The target is a protein from Bacteroidota that contains a thiamine-binding protein domain; the sequence used may be just one domain of it.

Target sequence: MEKQVTAEMSFFPVQTGDYKSEINKAIEIIRGFNLEYKIGLLSTTVRGDQTLIFKMVYKVFSSMDEQCKFVLSVKYSNLPL

The site spans a helix, loop and strand from Glu28 to Lys38, residues 49 to 59, mostly helical, and Glu2 and Gln4 near the N-terminus. The binder is an antibody Fv.

Starting design: VH: QVQLVQSGAEVKKPGSSVKVSCKASGGTSNHFSPSWVRQAPGQGLEWMGWIIPVAGVTNYAQKFQGRVIITADESSNTAYMELNSLKSEDTAVYYCAKPISEVTPSGIVKLRRFLAIWGQGTMVTVSS VL: DIVLTQTPLSLPVSLGDQASISCRSSQSVLHSDGYNYLHWYLQKPGQSPKLLIYKASNRHSGVPDRFSGSGSGTDFTLKISRVEAEDLGVYFCSQSVNVYAQTFGAGTKLELK

Folding the sequences together gives this model.
Amino acid sequence: MEKQVTAEMSFFPVQTGDYKSEINKAIEIIRGFNLEYKIGLLSTTVRGDQTLIFKMVYKVFSSMDEQCKFVLSVKYSNLPL
Amino acid sequence: QVQLVQSGAEVKKPGSSVKVSCKASGGTSNHFSPSWVRQAPGQGLEWMGWIIPVAGVTNYAQKFQGRVIITADESSNTAYMELNSLKSEDTAVYYCAKPISEVTPSGIVKLRRFLAIWGQGTMVTVSS
Amino acid sequence: DIVLTQTPLSLPVSLGDQASISCRSSQSVLHSDGYNYLHWYLQKPGQSPKLLIYKASNRHSGVPDRFSGSGSGTDFTLKISRVEAEDLGVYFCSQSVNVYAQTFGAGTKLELK
Repeated sequence: MEKQVTAEMSFFPVQTGDYKSEINKAIEIIRGFNLEYKIGLLSTTVRGDQTLIFKMVYKVFSSMDEQCKFVLSVKYSNLPL
Repeated sequence: QVQLVQSGAEVKKPGSSVKVSCKASGGTSNHFSPSWVRQAPGQGLEWMGWIIPVAGVTNYAQKFQGRVIITADESSNTAYMELNSLKSEDTAVYYCAKPISEVTPSGIVKLRRFLAIWGQGTMVTVSS
Repeated sequence: DIVLTQTPLSLPVSLGDQASISCRSSQSVLHSDGYNYLHWYLQKPGQSPKLLIYKASNRHSGVPDRFSGSGSGTDFTLKISRVEAEDLGVYFCSQSVNVYAQTFGAGTKLELK
């Protein structure tokens, strides 16, 4: 059985004049994981299988590490909805 | 509307391999994560596995573990299913199929975990 | 793996009859999100399967309201209130509670007497 995890993610590109482009790249990575998500004003909330959630966070970091400097903040929760 | 178009029918000898393609058109540009399902003549549906290309994750039904390889080319929105060491019982129609996403009124994007869109099927015949 | 058992395997009907098809799972398909991930497909002769009902009771877009699904946990039923000629074919249940181990029932052939 899947274990459900929620991640609240905030991706802050720094040292770039094109921060919206970098944010969009990060969001496109999230879209590819077949997870439930909502894009908010300050963060993106993603929910789904624990294994996929942690792989998704790793993939966002590792892929964007090649693109720009950034801060990525993530809160994880195992609470039921 | 997303459509899935599969490669044409194939006739194969026992012991060989087959690679079936599935191309998505008219839909999302970045992420094509289909399942593969087969159906032997006169028989039921049998789930083979799926892929999430961006994650580098494949998942195969136990029956096909070791014989099936599912891959995808994100740039062309095409997925492939390769089945090795073919036997006569592998004669079947092979389908690719995908779920659809929904957006709730509150803006939540959910992947519906059911196969809403199916390709036309590819008949693979294994005979000597 | 979760095994889905459909009954009956063949269901002869007359047009206008009510039809009822059962799907029983070897394990619960109730997910922690509160939904039963049990789905129904119809495959008409010579065609690909088409989705009818998702998450036990929700009709897919374009599916007539004569189709209804019910059940929870391990026992599920698909009902057709008045069978029409276009409803003939093979009905499959499917579960996706665990995306890593999806399965199908063996099918129920709905056919004319």

Numbering is sequential along each chain. Antibody residues are marked VH or VL, and unmarked residues are the target's. Each design is compared with the best so far, the parent sequence. All structures and effects on binding are a model's predictions, plausible but unmeasured.

## Design 1: VH N30S

VH Asn30, in CDR-H1, has no steady target contact. With N30S, the modelled interface is about as good as before, and the parent sequence stays. The serine only grazes Glu28, suggesting a peripheral position.

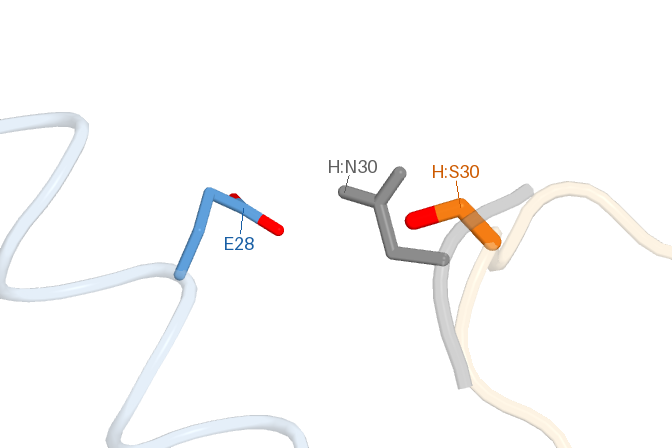
VH N30S beside Glu28, with the old side chain gray, the new one orange and target residues blue. Throughout, dashed lines are the polar contacts of just the one model drawn; the description keeps to bonds found in a majority of the models.

## Design 2: VH V57I

VH Val57, in CDR-H2, rests against Lys55. V57I is strongly favored by the calculation and becomes the parent sequence. Isoleucine keeps that contact and also reaches Phe33. Its extra carbon may give a snugger hydrophobic fit, though that may not explain the whole gain.

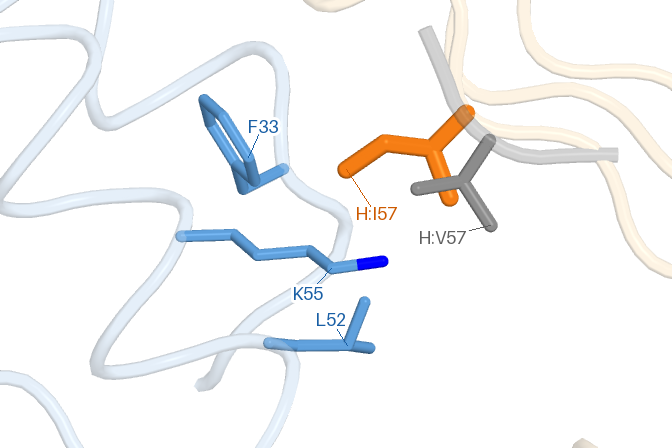
VH V57I with Phe33, Leu52 and Lys55.

## Design 3: VH I108T, VL V99I

VH Ile108, in CDR-H3, lies against Glu36 and Lys38, while VL Val99, in CDR-L3, touches Glu2. The modelled interface improves, and both mutations are kept. The threonine retains only Glu36; the isoleucine still touches Glu2 and hydrogen-bonds to it through its backbone. A small polar residue may suit the charged strand, but either mutation could be responsible.

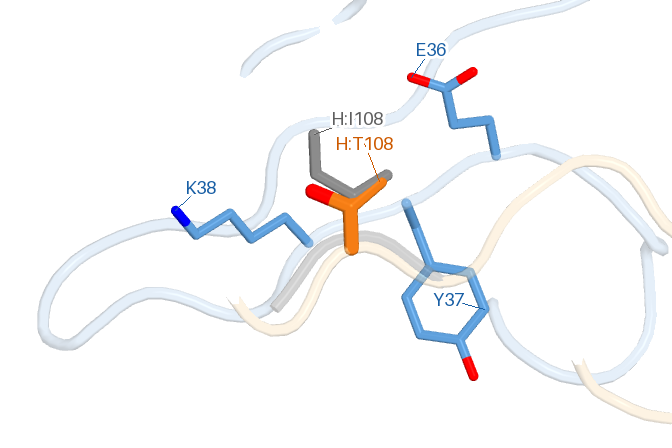
VH I108T with Glu36, Tyr37 and Lys38.

## Design 4: VH A55M/T108Q/L111N, VL Y100N

VH Ala55 touches Phe33 and Lys59, VH Thr108 meets Glu36, and VH Leu111 covers Leu35 and Glu36. VL Tyr100 touches Glu2 and hydrogen-bonds to Asp49. The combination is predicted to diminish binding sharply and is dropped. The model cannot place the antibody with confidence, so there are no new contacts to interpret and no single culprit.

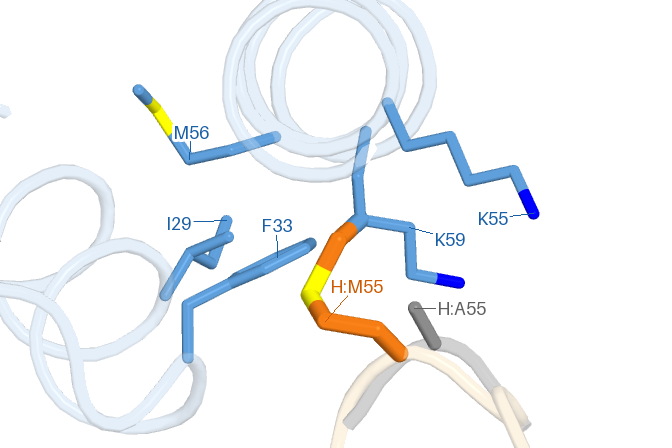
VH A55M with Ile29, Phe33, Lys55, Met56 and Lys59.

## Design 5: VH H31I/I57A/R112Y

VH His31 hydrogen-bonds to Glu28 and leans on Arg31 and Gly32. VH Ile57 touches Phe33, Leu52 and Lys55, and VH Arg112 hydrogen-bonds to Asn34 and Leu35. Here the modelled interface deteriorates badly, so the parent sequence stands. Neither the isoleucine nor the tyrosine finds a steady partner, and the alanine merely brushes Lys55. Losing hydrogen bonds and packing together probably accounts for the drop.

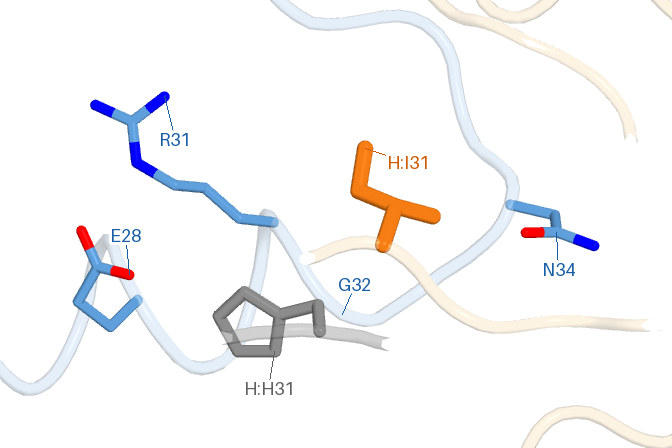
VH H31I with Glu28, Arg31, Gly32 and Asn34.

## Design 6: VH S101K/L111P

In CDR-H3, VH Ser101 has no steady partner, and VH Leu111 lies on Leu35 and Glu36. The calculation shows no real preference, and the pair is set aside. Lysine hydrogen-bonds to the Arg31 backbone and proline adds contact with Asn34, yet these extra contacts bring no net gain.

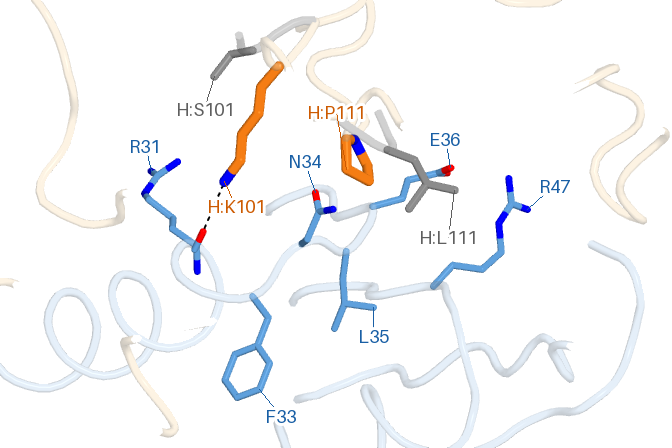
VH L111P and S101K with Arg31, Asn34, Leu35 and Glu36.

## Design 7: VH S101K/E102I/L111P, VL H31F

The previous pair returns with mutations at VH Glu102, which has no steady contact, and VL His31, which touches Gln4 from CDR-L1. This set is predicted to boost binding and is carried forward. The lysine and proline repeat their contacts, the phenylalanine spans Glu2 and Gln4, and VH Ile102 finds no partner. VL Ile99 loses its bond to Glu2. Comparison with design 6 points to E102I, H31F or both, perhaps through removing a negative charge near acidic target residues or through broader packing.

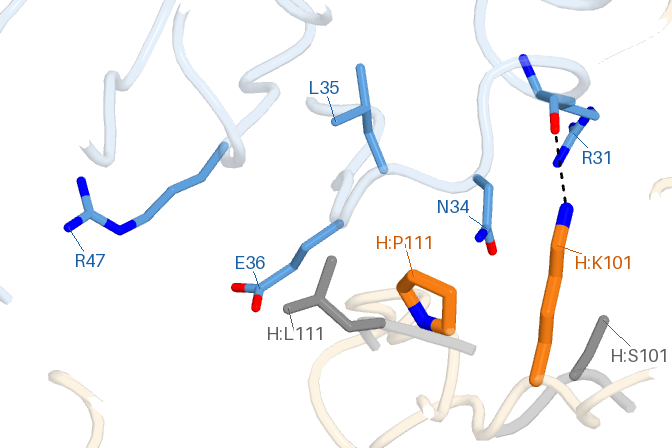
VH L111P and S101K with Arg31, Asn34, Leu35, Glu36 and Arg47.

## Design 8: VH I57E/T108S, VL Y100E

VH Ile57 sits against Phe33, Leu52 and Lys55, VH Thr108 touches Glu36, and VL Tyr100 bonds to Asp49. The calculation strongly disfavors this design, and it is discarded. VH Glu57 forms a salt bridge with Lys55 but leaves the hydrophobic residues, and the serine only skims the strand. VL Glu100 has no steady contact, plausibly because Asp49 repels it.

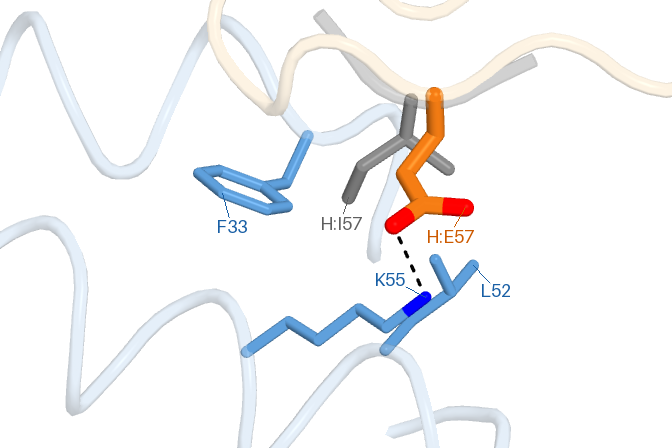
VH I57E with Phe33, Leu52 and Lys55.

## Design 9: VH S33K/S106W/T108V/R113Q

VH Ser33 grazes Gly32, the VH Ser106 backbone bonds to Lys38, VH Thr108 touches Glu36, and VH Arg113 forms a salt bridge with Glu2. The modelled interface deteriorates, and none of these mutations is kept. The new lysine bonds to Asn34, tryptophan preserves the backbone bond, and valine adds Lys38. However, the Glu2 salt bridge disappears, and VH Lys101 trades its hydrogen bond for a like-charge approach to Arg31. These electrostatic costs may outweigh the additions.

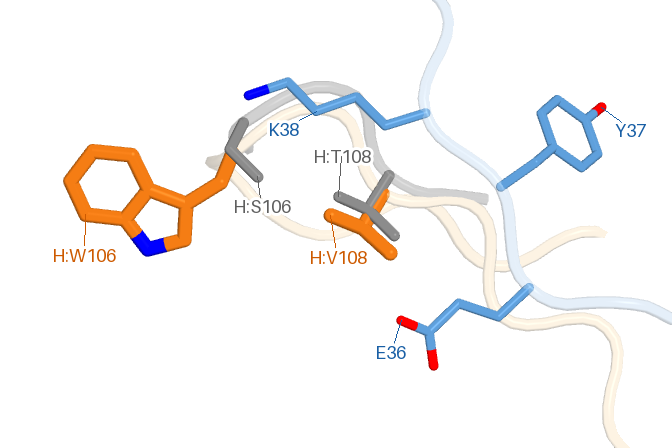
VH T108V and S106W with Glu36, Tyr37 and Lys38.

## Design 10: VH S33N/P99I, VL N98S

VH Ser33 lightly touches Gly32, VH Pro99 has no steady contact, and VL Asn98 grazes Glu2. Favored by the calculation, this design becomes the parent sequence. The asparagine hydrogen-bonds to Asn34 and the Gly32 backbone, the isoleucine rests on Asn34, and the serine still only grazes Glu2. Elsewhere, VH Val54 and VL Ile99 gain backbone bonds to Lys59 and Glu2, respectively. An amide, able to donate and accept hydrogen bonds, seems well suited to this target loop, though its effect is not isolated.

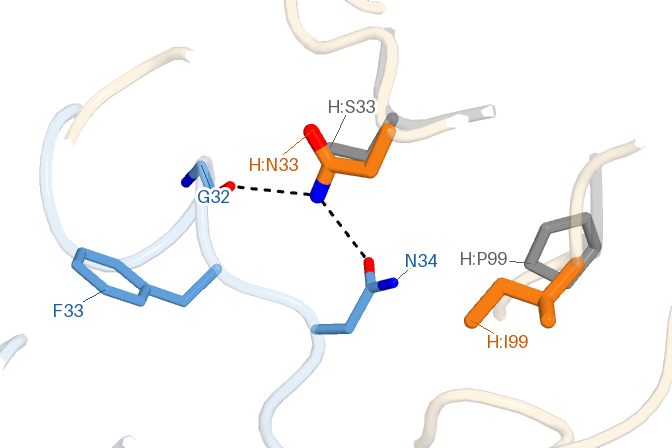
VH S33N and P99I with Gly32, Phe33 and Asn34.

## Design 11: VH I99A

VH Ile99 lies against Asn34. I99A leaves predicted binding essentially unchanged and is not adopted. Alanine loses that contact, and the VH Val54 bond to Lys59 also goes. The isoleucine side chain therefore probably contributes little to the previous gain.

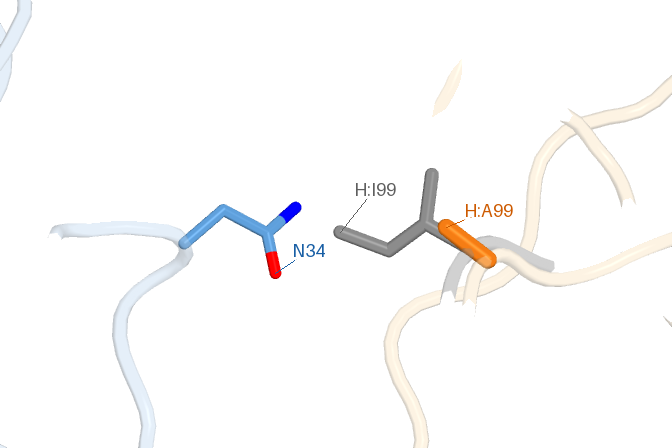
VH I99A beside Asn34.

## Design 12: VH N33S/I57Y, VL F31L/S32E

VH Asn33 bonds to Gly32 and Asn34, and VH Ile57 touches Phe33, Leu52 and Lys55. VL Phe31 covers Glu2 and Gln4, while VL Ser32 brushes Gln4. These mutations are predicted to diminish binding and are dropped. Serine loses the hydrogen bonds, tyrosine misses Phe33, and both new VL residues make only glancing contact. The lost bonds are a plausible cause, but the blame cannot be divided.

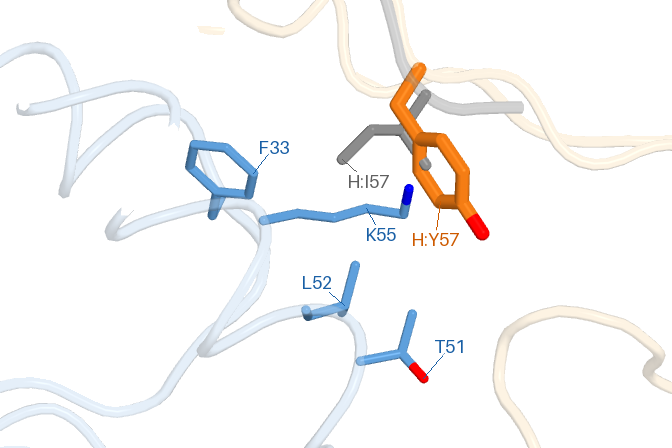
VH I57Y with Phe33, Thr51, Leu52 and Lys55.

## Design 13: VH I57T/K101R

VH Ile57 meets Phe33, Leu52 and Lys55, and VH Lys101 bonds to the backbones of Arg31 and Phe33. The modelled interface holds roughly level, and the parent sequence remains. Arginine, another long hydrogen-bond donor, makes the same bonds. Threonine keeps only Lys55, and the contacts do not explain why that loss is tolerated.

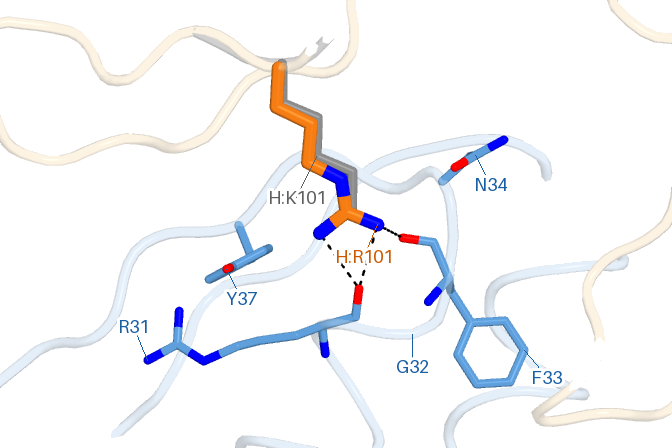
VH K101R with Arg31, Gly32, Phe33, Asn34 and Tyr37.

## Design 14: VL Y35S

VL Tyr35, in CDR-L1, makes no steady target contact. The calculation is indifferent to Y35S, which is not retained. Serine finds no partner either, so the position seems to lie outside the interface.

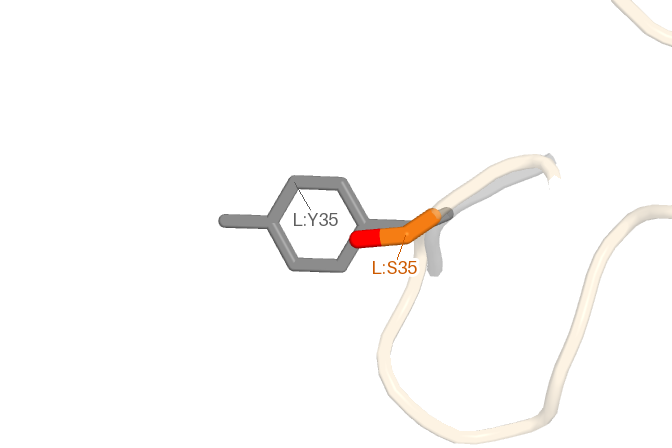
VL Y35S, with no target residue close enough to draw.

## Design 15: VL Y100R

VL Tyr100 rests on Asp49 and hydrogen-bonds to it. Predicted binding hardly moves with Y100R, so tyrosine stays. Arginine forms salt bridges with Glu2 and Asp49, but VH Arg113 loses its own bridge to Glu2. One arginine may simply displace the other.

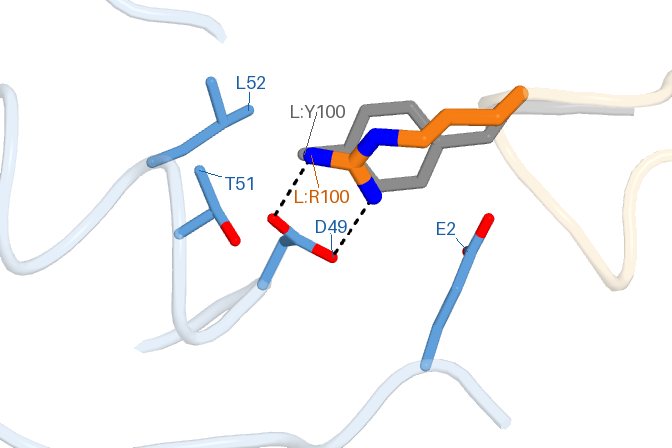
VL Y100R with Glu2, Asp49, Thr51 and Leu52.

## Design 16: VL F31I/I99A

VL Phe31 lies on Glu2 and Gln4; VL Ile99 touches Asp49 and bonds to Glu2 through its backbone. The pair is disfavored by the calculation and discarded. VL Ile31 has no steady contact, while the alanine keeps the backbone bond but loses Asp49. Reduced packing at this end of the site may be the cost.

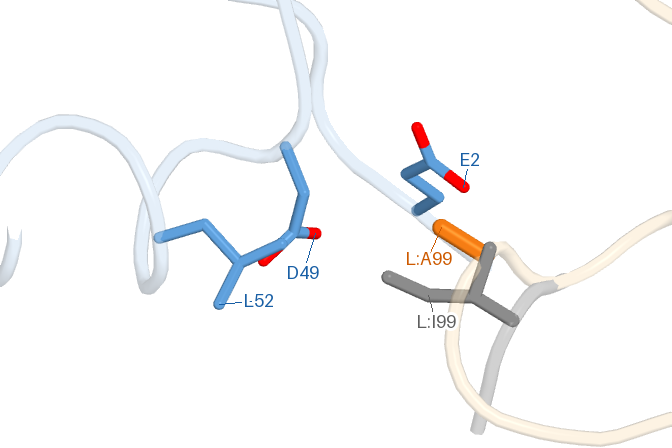
VL I99A with Glu2, Asp49 and Leu52.

## Design 17: VL F31L/S32W

VL Phe31 contacts Glu2 and Gln4, and VL Ser32 skims Gln4. The modelled interface neither improves nor deteriorates appreciably, leaving the parent sequence in place. Leucine has no steady contact, and tryptophan only brushes Glu2. The phenylalanine thus appears dispensable here, which casts suspicion on VL I99A in design 16.

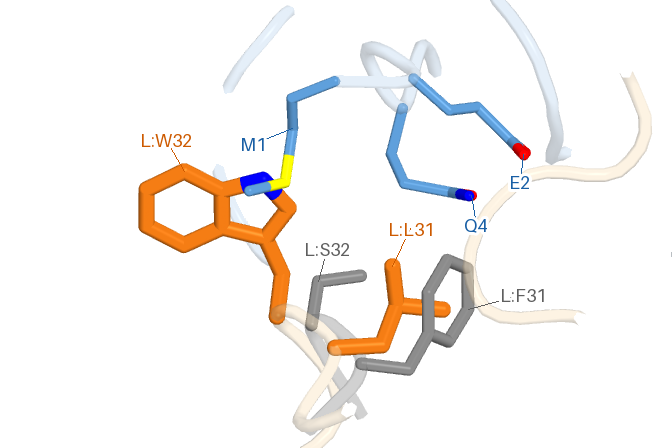
VL S32W and F31L with Met1, Glu2 and Gln4.

## Design 18: VH N33S/I52T/V54N/I57V

VH Asn33 bonds to Gly32 and Asn34. In CDR-H2, VH Ile52, VH Val54 and VH Ile57 all touch Phe33, and between them reach Ile29, Gly32, Leu52 and Lys55. A large loss of binding is predicted, and the design is dropped. Serine has no steady contact, threonine loses Leu52, and valine loses Phe33. VH Asn54 exchanges its packing for a bond to the Ile29 backbone. Thinning the hydrophobic cluster while removing the VH Asn33 bonds probably explains the result.

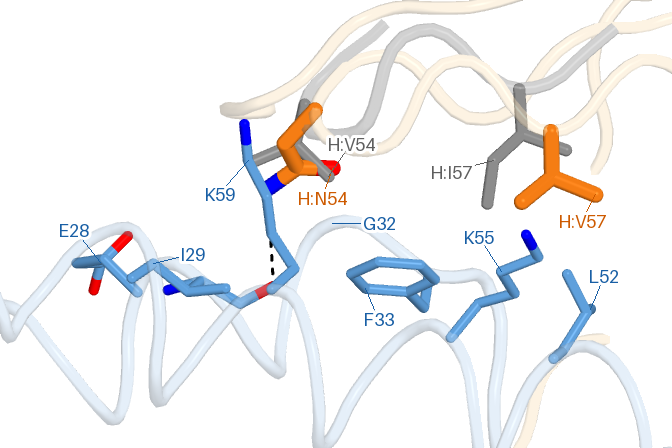
VH V54N and I57V with Ile29, Gly32, Phe33, Leu52, Lys55 and Lys59.

## What the predictions favor

The best is design 10, which carries VH S33N/V57I/P99I/S101K/E102I/I108T/L111P and VL H31F/N98S/V99I. Its interface is confidently modelled, and the calculation strongly favors it over the start.

Final design: VH: QVQLVQSGAEVKKPGSSVKVSCKASGGTSNHFNPSWVRQAPGQGLEWMGWIIPVAGITNYAQKFQGRVIITADESSNTAYMELNSLKSEDTAVYYCAKIIKIVTPSGTVKPRRFLAIWGQGTMVTVSS VL: DIVLTQTPLSLPVSLGDQASISCRSSQSVLFSDGYNYLHWYLQKPGQSPKLLIYKASNRHSGVPDRFSGSGSGTDFTLKISRVEAEDLGVYFCSQSVSIYAQTFGAGTKLELK

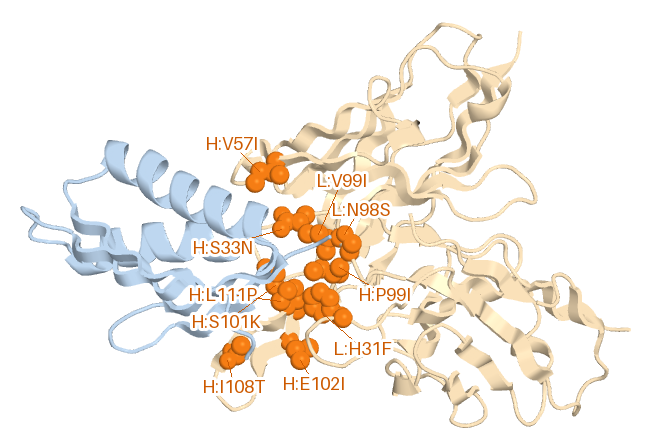
The final complex, with the target pale blue, the antibody pale orange and side chains that differ from the start as orange spheres.

The predictions favor hydrophobic side chains at VH 52, 54 and 57 around Phe33 and Leu52. The clearest evidence is for isoleucine over valine at VH 57, although threonine is tolerated alongside VH K101R. The stretch from Glu28 to Asn34 suits hydrogen-bonding partners: histidine at VH 31, asparagine at VH 33, and lysine or arginine at VH 101. CDR-H3 follows the target strand, with backbone bonds from VH 106 and 109 and compact residues at VH 108 and 111. Acidic Glu2 and Asp49 suit arginine at VH 113, isoleucine at VL 99, and tyrosine or arginine at VL 100.

Judging from combined mutations, the predictions argue against glutamate at VH 57 or VL 100, against stripping several hydrophobic contacts at once, and against giving up the hydrogen bonds of VH 31 and 33.